# Design review: a nanobody against Rhabditida glutaredoxin-1

The surface this nanobody covers on glutaredoxin-1 from Rhabditida is the end of a helix and the loop that follows it, bordered by a strand and by helical residues near the C-terminus. Small and nonpolar side chains fill the middle of the patch, and mostly basic ones line its rim.

Target sequence: MANTAVMKLSTPVLQAGATQRQQSEAKYSMFNIKMSNVKNYVDALIASKKVVVFSKSYCPYCTKARKALASFPLKEDALEWIEINERSDCSQIQDYLLSVTGSRSVPRVFIGGEFFGGGDQTAAAKQSGLLEKKLRAVAAI

Starting nanobody, 115 residues: QLQLVESGGGLVQAGGSMRLSCAASRNIDDYAMGWHRQAPGKQRELVAKIYEDDIFYADSVKGRFTISRDNTKNTVYLQMNSLKVEDTAVYYCAALDVSNFKTYWGQGTQVTVSS

Predicted complex (target, then binder):
């Protein structure tokens, strides 16, 4: 089946009569556009605040990270806490977080635009003094 | 919503002591509690913060001020010793809700340290 550019859209829309190849190409393009939107959202958010945490509201490891961060005198605008469990793009956010951190798990804690750790790593960093040092280095406290 | 009421402020001579209290309208177990102060013409600054076993003090008050809490009374305290004229300010109680990182503020109590 020869590939004819029946549709060339940034958001693919299939027309009646589209071939199987054209339908597969449209689905692939839609997946790439959606992942690109999630990448842009996550990267912009990570860059926007000194501490950014992706979380699910029912996760006990997220509670562990939340308590560790709450033990410091964070500046008013230093922290962005994102609950993802009710978002329509939750799975896509976790897929992107997998690609940049090595895991789909929550929490994913970013400090100074860099991945810092999950819940256990953040709690351990509080105990060792590393979390305080990192928060001071980015002027979050 | 959580309401905070400060008390214990007033006039004190330099070198003296004073204890501030902050009564919360409900349980404070899940709150990081703190005291802030604002001197005339200055920005509000953190004085002390307590959450579970973690306590922080501003460098200017370390060794002179002590924060404590009594969760059975939903109350947090600031014991201020060796007071200096520069400690003169309105002192505000603050409660950080750990579940959403929103902060609740009291209306403040005046502390005036005279030389």
């Amino acid at each position: 089946m020869a590939n004819t550019a029946v549709m060339k859209l940034s958001t693919p829309v299939l027309q009646a009569g589209a071939t199987q190849r054209q339908q597969s190409e449209a689905k692939y393009s839609m997946f790439n556009i959606k992942m690109s939107n999630v990448k842009n959202y996550v990267d912009a958010l990570i860059a926007s605040k000194k501490v950014v945490v992706f979380s699910k509201s029912y996760c006990p490891y997220c509670t562990k990270a939340r308590k560790a961060l709450a033990s410091f005198p964070l500046k008013e605008d230093a922290l962005e806490w994102i609950e993802i469990n009710e978002r329509s793009d939750c799975s896509q956010i976790q897929d992107y977080l997998l690609s940049v951190t090595g895991s789909r798990s929550v929490p994913r804690v970013f400090i100074g635009g860099e991945f810092f750790g999950g819940g256990d790593q953040t709690a351990a960093a509080k105990q060792s003094g590393l979390l305080e040092k990192k928060l001071r280095a980015v002027a979050a406290i | 919503q959580l309401q905070l009421v400060e008390s214990g402020g007033g006039l004190v001579q330099a070198g003296g002591s004073m204890r501030l209290s902050c009564a919360a309208s409900r349980n404070i177990d899940d709150y990081a509690m703190g005291w802030h102060r604002q001197a005339p013409g200055k920005q509000r600054e953190l004085v002390a913060k307590i959450y579970e076993d973690d306590i922080f003090y501003a460098d200017s008050v370390k060794g002179r001020f002590t924060i404590s809490r009594d969760n059975t009374k939903n109350t947090v305290y600031l014991q201020m010793n060796s007071l200096k004229v520069e400690d003169t300010a309105v002192y505000y109680c603050a409660a950080l809700d750990v579940s959403n990182f929103k902060t609740y503020w009291g209306q403040g109590t005046q502390v005036t340290v005279s030389s």

Each chain is numbered sequentially as shown, without an antibody numbering scheme. All structures and outcomes here are computed predictions, and none has been tested at the bench. Each trial is compared with the current lead, which at first is the starting nanobody.

## 1. Tyr51→Ala

The binder's Tyr51, in CDR2, lies against Lys67, Ala70 and Ser71 of the target helix, and alanine cuts it back to a methyl group. In simulations of the complex, the Tyr51→Ala variant is predicted to bind far less favorably than the current lead.

The variant has no reliable placement on the target, so its contacts cannot be read. The likely cost is the loss of the broad ring that covers this turn of the helix.

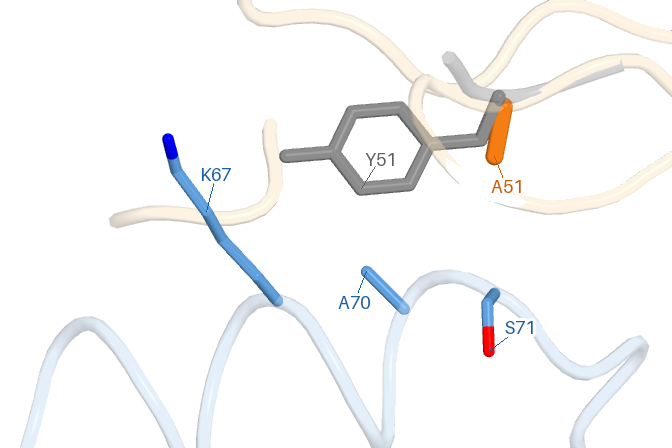
Tyr51→Ala laid onto the earlier design's pose, with the old side chain in gray, the new one in orange, and target residues Lys67, Ala70 and Ser71 in blue. The close-ups each come from a single predicted structure, whose polar contacts are dashed; the text goes by what most predictions agree on, which may be fewer bonds.

## 2. Glu52→Trp

Next along CDR2, Glu52 forms a salt bridge with the target's Lys67. Tryptophan offers a large, neutral surface in its place. The predicted interaction between the target and the Glu52→Trp variant suffers.

No dependable pose emerges. An indole cannot form a salt bridge, and its extra surface apparently does not make up for the missing charge.

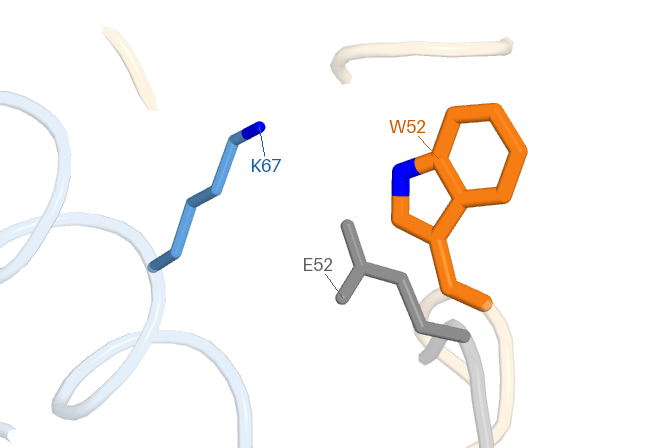
Glu52→Trp beside the target's Lys67.

## 3. Tyr51→Arg

This replacement puts a long, positively charged side chain where the binder's Tyr51 meets target residues Lys67, Ala70 and Ser71. If Tyr51→Arg is engineered into this binder, the target is expected to find it a much looser partner.

The bound arrangement is uncertain. Arginine is more flexible than tyrosine and would bring its charge near the target's Lys67, and either could contribute.

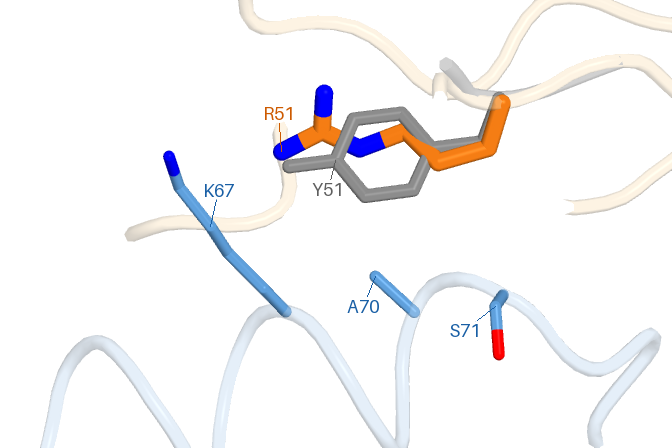
Tyr51→Arg superimposed on the earlier design's pose, with target residues Lys67, Ala70 and Ser71.

## 4. Phe56→Leu

Phe56 of CDR2 rests on Pro73 in the target loop. Leucine keeps the position hydrophobic, with a smaller, branched shape. With Phe56→Leu, the modelled association with the target seems to deteriorate.

The variant cannot be positioned with confidence. Aromatic faces often stack well on proline rings, so flatness and size may matter here beyond hydrophobicity alone.

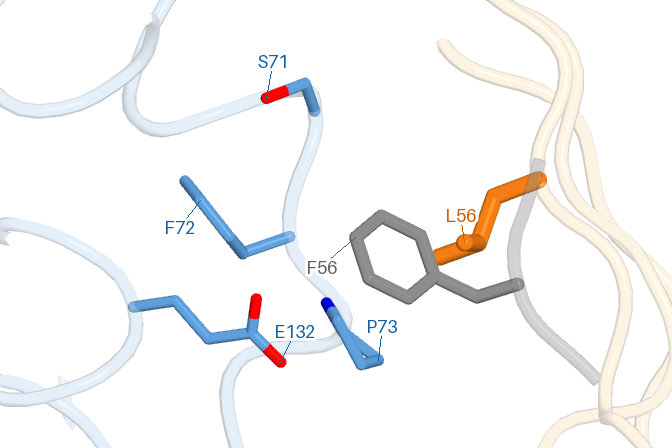
Phe56→Leu with target residues Ser71, Phe72, Pro73 and Glu132.

## 5. Tyr51→Asp

Aspartate substitutes a short acid for the binder ring that covers the target's Lys67, Ala70 and Ser71. In simulations, the Tyr51→Asp variant is computed to bind far less favorably than the current lead.

There is no trustworthy pose in which to look for a salt bridge to that lysine. A carboxylate is costly to remove from water, and it probably replaces little of the ring's packing.

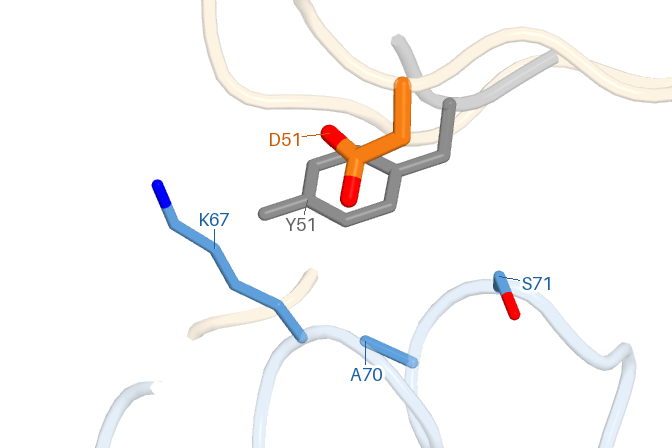
Tyr51→Asp with the target's Lys67, Ala70 and Ser71.

## 6. Tyr51→Ile

Isoleucine brings nonpolar bulk to the spot where the binder's Tyr51 touches target residues Lys67, Ala70 and Ser71. The computed interaction between the target and the Tyr51→Ile variant suffers.

The loss is smaller than with alanine, arginine or aspartate, although the pose is again unresolved. A branched hydrocarbon may supply some of the packing without matching the ring's reach. The starting nanobody remains the current lead.

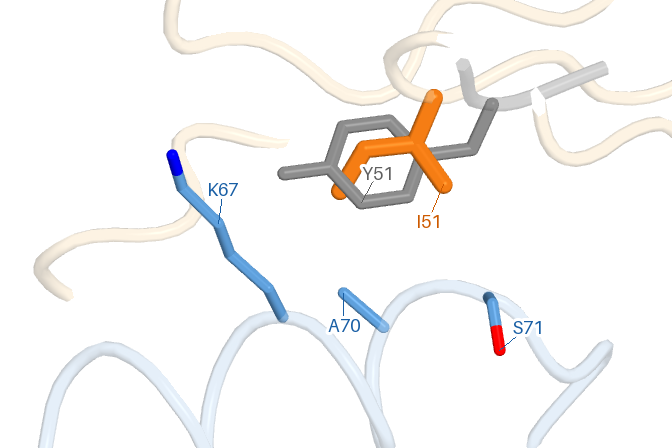
Tyr51→Ile alongside target residues Lys67, Ala70 and Ser71.

## 7. Phe101→Trp

In CDR3, Phe101 sits among the target's Arg66, Ala70, Leu79 and Trp81, between helix and strand. Tryptophan enlarges the aromatic surface. If Phe101→Trp is built into this binder, the target is predicted to find it a tighter partner.

Trp101 keeps those neighbors and also reaches the target's Leu69 and Leu74, which suggests that it fills a hydrophobic hollow more completely. Elsewhere, binder Arg44 gains a salt bridge with target Glu76, binder Asp54 a hydrogen bond to target Ser71, and the backbone of binder Val98 a hydrogen bond to target Arg66. This variant becomes the current lead.

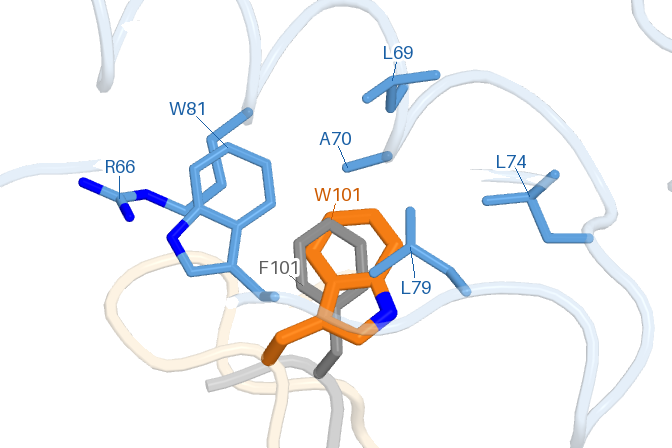
Phe101→Trp among target residues Arg66, Leu69, Ala70, Leu74, Leu79 and Trp81.

## 8. Asp54→Thr

Asp54 of CDR2 touches and hydrogen-bonds to the target's Ser71, and forms a salt bridge with its Lys126. Threonine is similarly compact but neutral. With Asp54→Thr, the predicted association seems to improve.

Thr54 stays against Ser71 and hydrogen-bonds to Lys126, while the binder's Asp53 takes over the salt bridge. The binder loses the Arg44 salt bridge, the Val98 hydrogen bond and the contact of Trp101 with target Leu74. These mixed changes do not clearly explain the gain, though one acid may suffice beside this lysine. Thr54 is carried forward with Trp101.

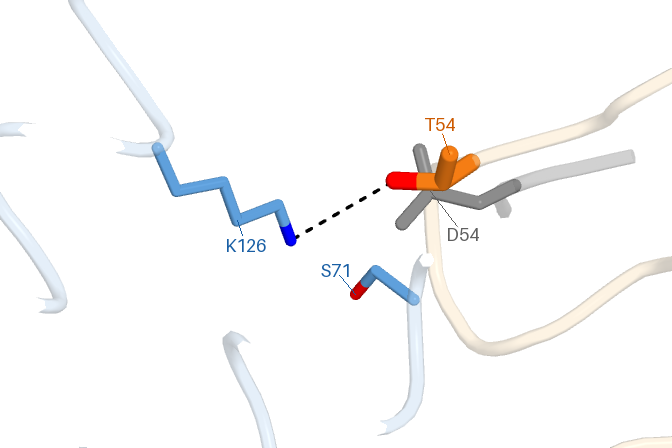
Asp54→Thr with the target's Ser71 and Lys126.

## 9. Lys49→Trp

In the current lead, Lys49 of CDR2 hydrogen-bonds to the target backbone at Ala70 and Phe72 and leans on Pro73. Tryptophan exchanges its flexible, charged chain for a rigid ring system with one hydrogen-bond donor. In simulations of the complex, the Lys49→Trp variant is predicted to bind far more favorably than the current lead.

Trp49 retains the bond to the Ala70 backbone and lies against both Phe72 and Pro73. The indole plausibly suits this spot because it satisfies a carbonyl at the helix end while covering the nonpolar loop, without burying a charge.

The binder's Phe56 also gains contact with target Arg136 and Ile141. Less helpfully, binder Lys62 comes near the like-charged Arg136, and binder Trp101 loses touch with target Trp81. The current lead now carries Trp49, Thr54 and Trp101.

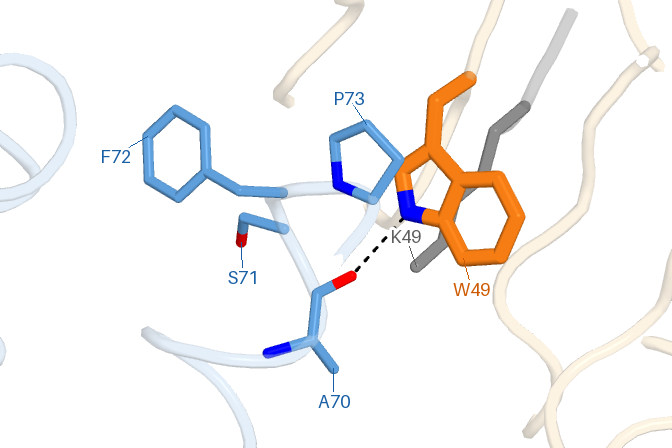
Lys49→Trp with target residues Ala70, Ser71, Phe72 and Pro73.

## 10. Ala32→Ile

Ala32, in CDR1, only grazes the target's Ala70, and isoleucine adds branched hydrophobic bulk there. The modelled interaction between the target and the Ala32→Ile variant suffers badly.

No convincing bound pose is found. The likeliest reading is that isoleucine has too little room and disturbs the surrounding interface, since a light contact need not mean an empty space.

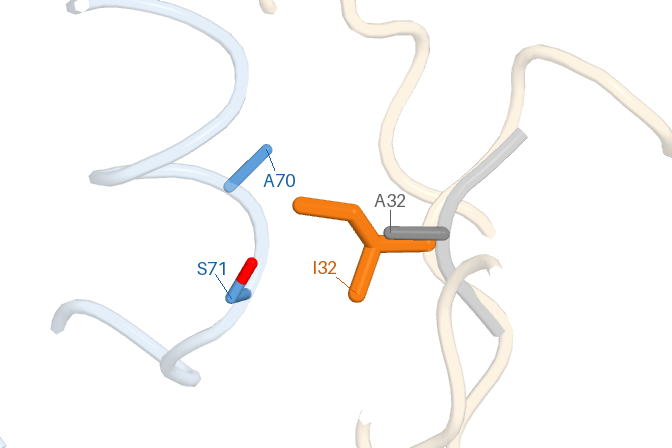
Ala32→Ile laid onto the earlier design's pose, with target residues Ala70 and Ser71.

## 11. Trp49→Val

The binder's Trp49 bonds to the backbone of target Ala70 and covers Phe72 and Pro73. Valine is a compact, purely nonpolar alternative. If Trp49→Val is engineered into this binder, the target is expected to find it a far looser partner.

Val49 touches only Pro73, while binder Trp101 trades target Leu74 for Trp81. Losing the hydrogen bond together with much of the loop coverage probably accounts for the size of the drop.

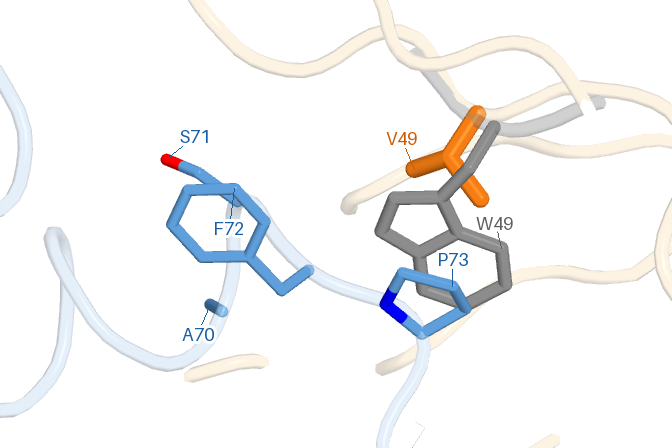
Trp49→Val with the target's Ala70, Ser71, Phe72 and Pro73.

## 12. Trp101→Tyr

In the current lead, Trp101 of CDR3 contacts target Arg66, Leu69, Ala70, Leu79 and, once again, Leu74. Tyrosine has a smaller ring tipped with a hydroxyl. With Trp101→Tyr, the computed association seems to weaken.

Tyr101 hydrogen-bonds to the target backbone at Arg66 and Ala70 and still lies against both residues and Leu79, but it misses Leu69 and Leu74. Phenylalanine misses the same leucines, so filling this hollow appears to be worth more than adding polar bonds.

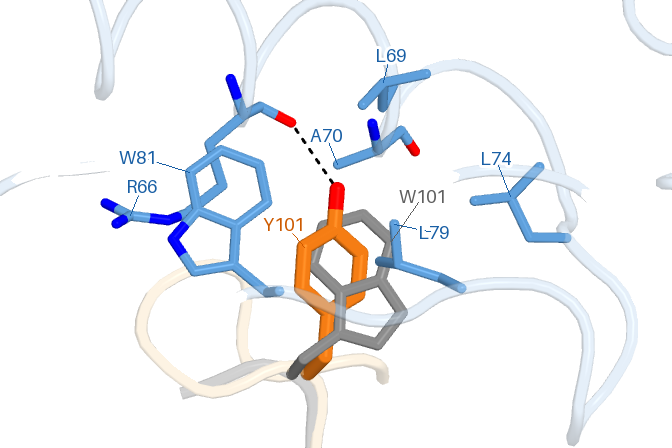
Trp101→Tyr among target residues Arg66, Leu69, Ala70, Leu74, Leu79 and Trp81.

## 13. Tyr51→Ser

The binder's Tyr51 still spans target Lys67, Ala70 and Ser71. Serine keeps a hydroxyl on a much shorter side chain. In simulations, the Tyr51→Ser variant is predicted to bind less favorably than the current lead.

Ser51 reaches only the target's Ser71, and the salt bridge from binder Glu52 to target Lys67 disappears. The ring may therefore help hold that lysine in place. The penalty is milder than alanine's, but the two trials start from different leads and do not show that serine is the better substitute.

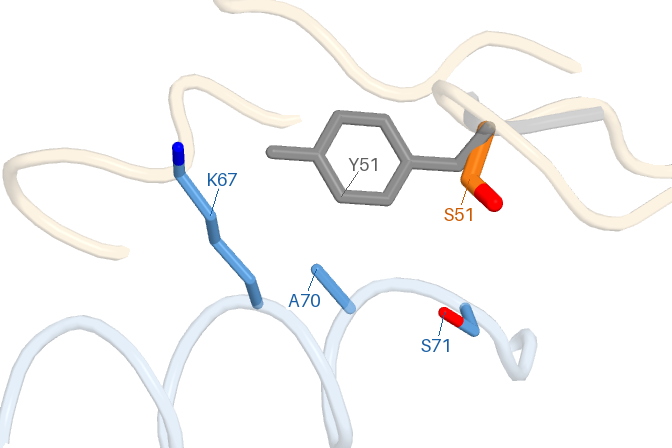
Tyr51→Ser with target residues Lys67, Ala70 and Ser71.

## 14. Tyr51→Pro

Proline puts a small ring, tied to the backbone, where the binder's Tyr51 meets the target's Lys67, Ala70 and Ser71. The predicted interaction between the target and the Tyr51→Pro variant suffers severely.

Pro51 keeps only the Ser71 contact. In addition, binder Thr54 leaves target Ser71, and binder Phe56 leaves target Arg136 and Ile141. Losses this far along the chain suggest that proline reshapes or shifts CDR2.

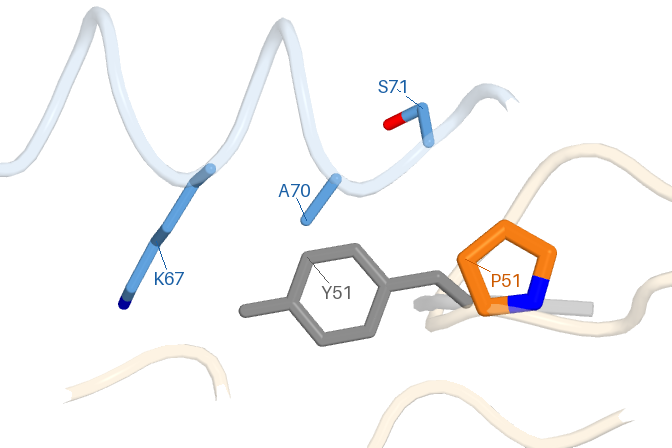
Tyr51→Pro beside the target's Lys67, Ala70 and Ser71.

## 15. Ser99→Gly

Ser99 of CDR3 makes only glancing contact with the target's Arg66. Glycine removes the side chain and frees the backbone. If Ser99→Gly is introduced, the target is predicted to find the binder an essentially unchanged partner.

The Gly99 backbone hydrogen-bonds to Arg66, a gain perhaps offset by the added flexibility. The current lead keeps its serine.

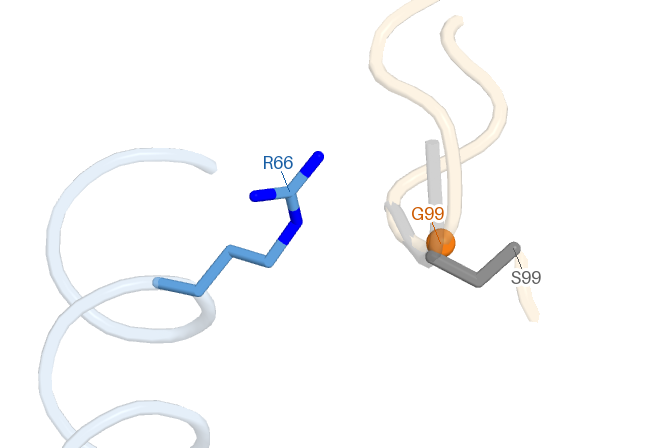
Ser99→Gly next to the target's Arg66.

## 16. Trp49→Phe

Phenylalanine keeps an aromatic ring where the binder's Trp49 covers target Phe72 and Pro73 and bonds to the Ala70 backbone. With Trp49→Phe, the modelled association seems to deteriorate.

Phe49 lies against target Ser71, Phe72 and Pro73 but has no side-chain donor for the hydrogen bond. Binder Phe56 loses target Arg136 and Ile141, and binder Lys62 moves away from that arginine. New contacts, from the binder's Ser99 backbone to target Arg66 and from its Trp101 to target Trp81, evidently do not compensate. Phenylalanine costs less than valine, which suggests that both the aromatic surface and the hydrogen bond contribute. Trp49 stays.

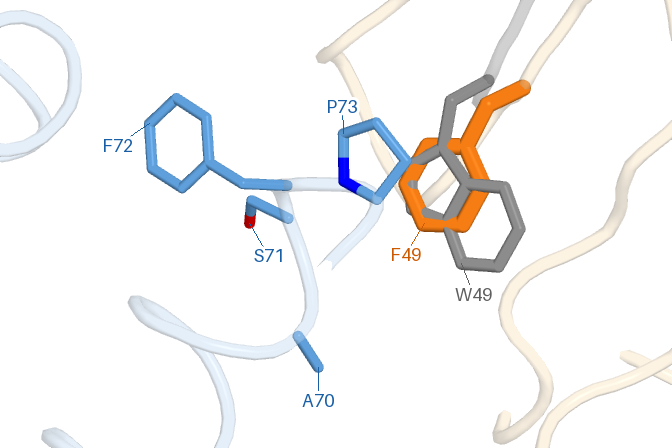
Trp49→Phe with target residues Ala70, Ser71, Phe72 and Pro73.

## The resulting design and what the target wants

The best design overall is Lys49→Trp + Asp54→Thr + Phe101→Trp, reached in trial 9. It is predicted to bind far more favorably than the starting nanobody, and its interface is modelled with confidence.

Final sequence: QLQLVESGGGLVQAGGSMRLSCAASRNIDDYAMGWHRQAPGKQRELVAWIYEDTIFYADSVKGRFTISRDNTKNTVYLQMNSLKVEDTAVYYCAALDVSNWKTYWGQGTQVTVSS

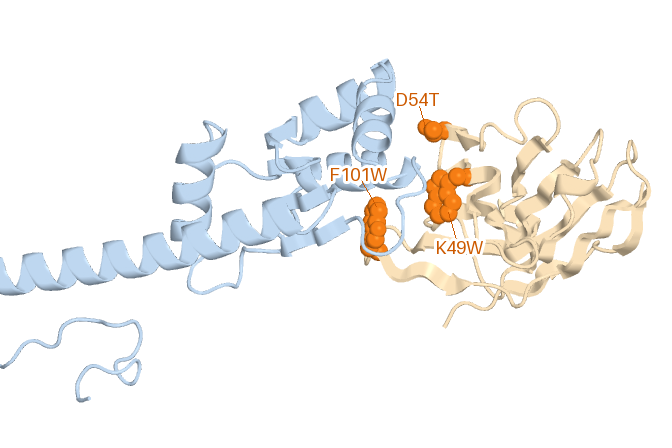
The whole final complex, with the target in pale blue, the binder in pale orange, and the side chains that differ from the start as orange spheres.

The predictions favor large aromatic side chains gathered around the target's Ala70 and the loop beyond it. Tryptophan is the best residue tried at binder position 49, where it combines loop coverage with a hydrogen bond to the target backbone, and at position 101, where it reaches target Leu69, Leu74 and Leu79. The binder's Tyr51 outperforms every replacement tried, and its Phe56 is preferred to leucine over target Pro73.

At the basic rim, the predictions favor keeping binder Glu52 opposite target Lys67, and a neutral Thr54 beside the Asp53 that pairs with target Lys126. The threonine's own hydrogen bond to that lysine is absent from the final model, so it should not be relied on. Binder position 99 accepts serine or glycine, while the closeness of binder Lys62 to target Arg136 remains an untested possible liability.

On the binder, the predictions argue against shrinking the aromatic residues at positions 49, 51, 56 and 101, placing a charge or a proline at position 51, trading the acid at position 52 for bulk, and crowding position 32 with a side chain like isoleucine.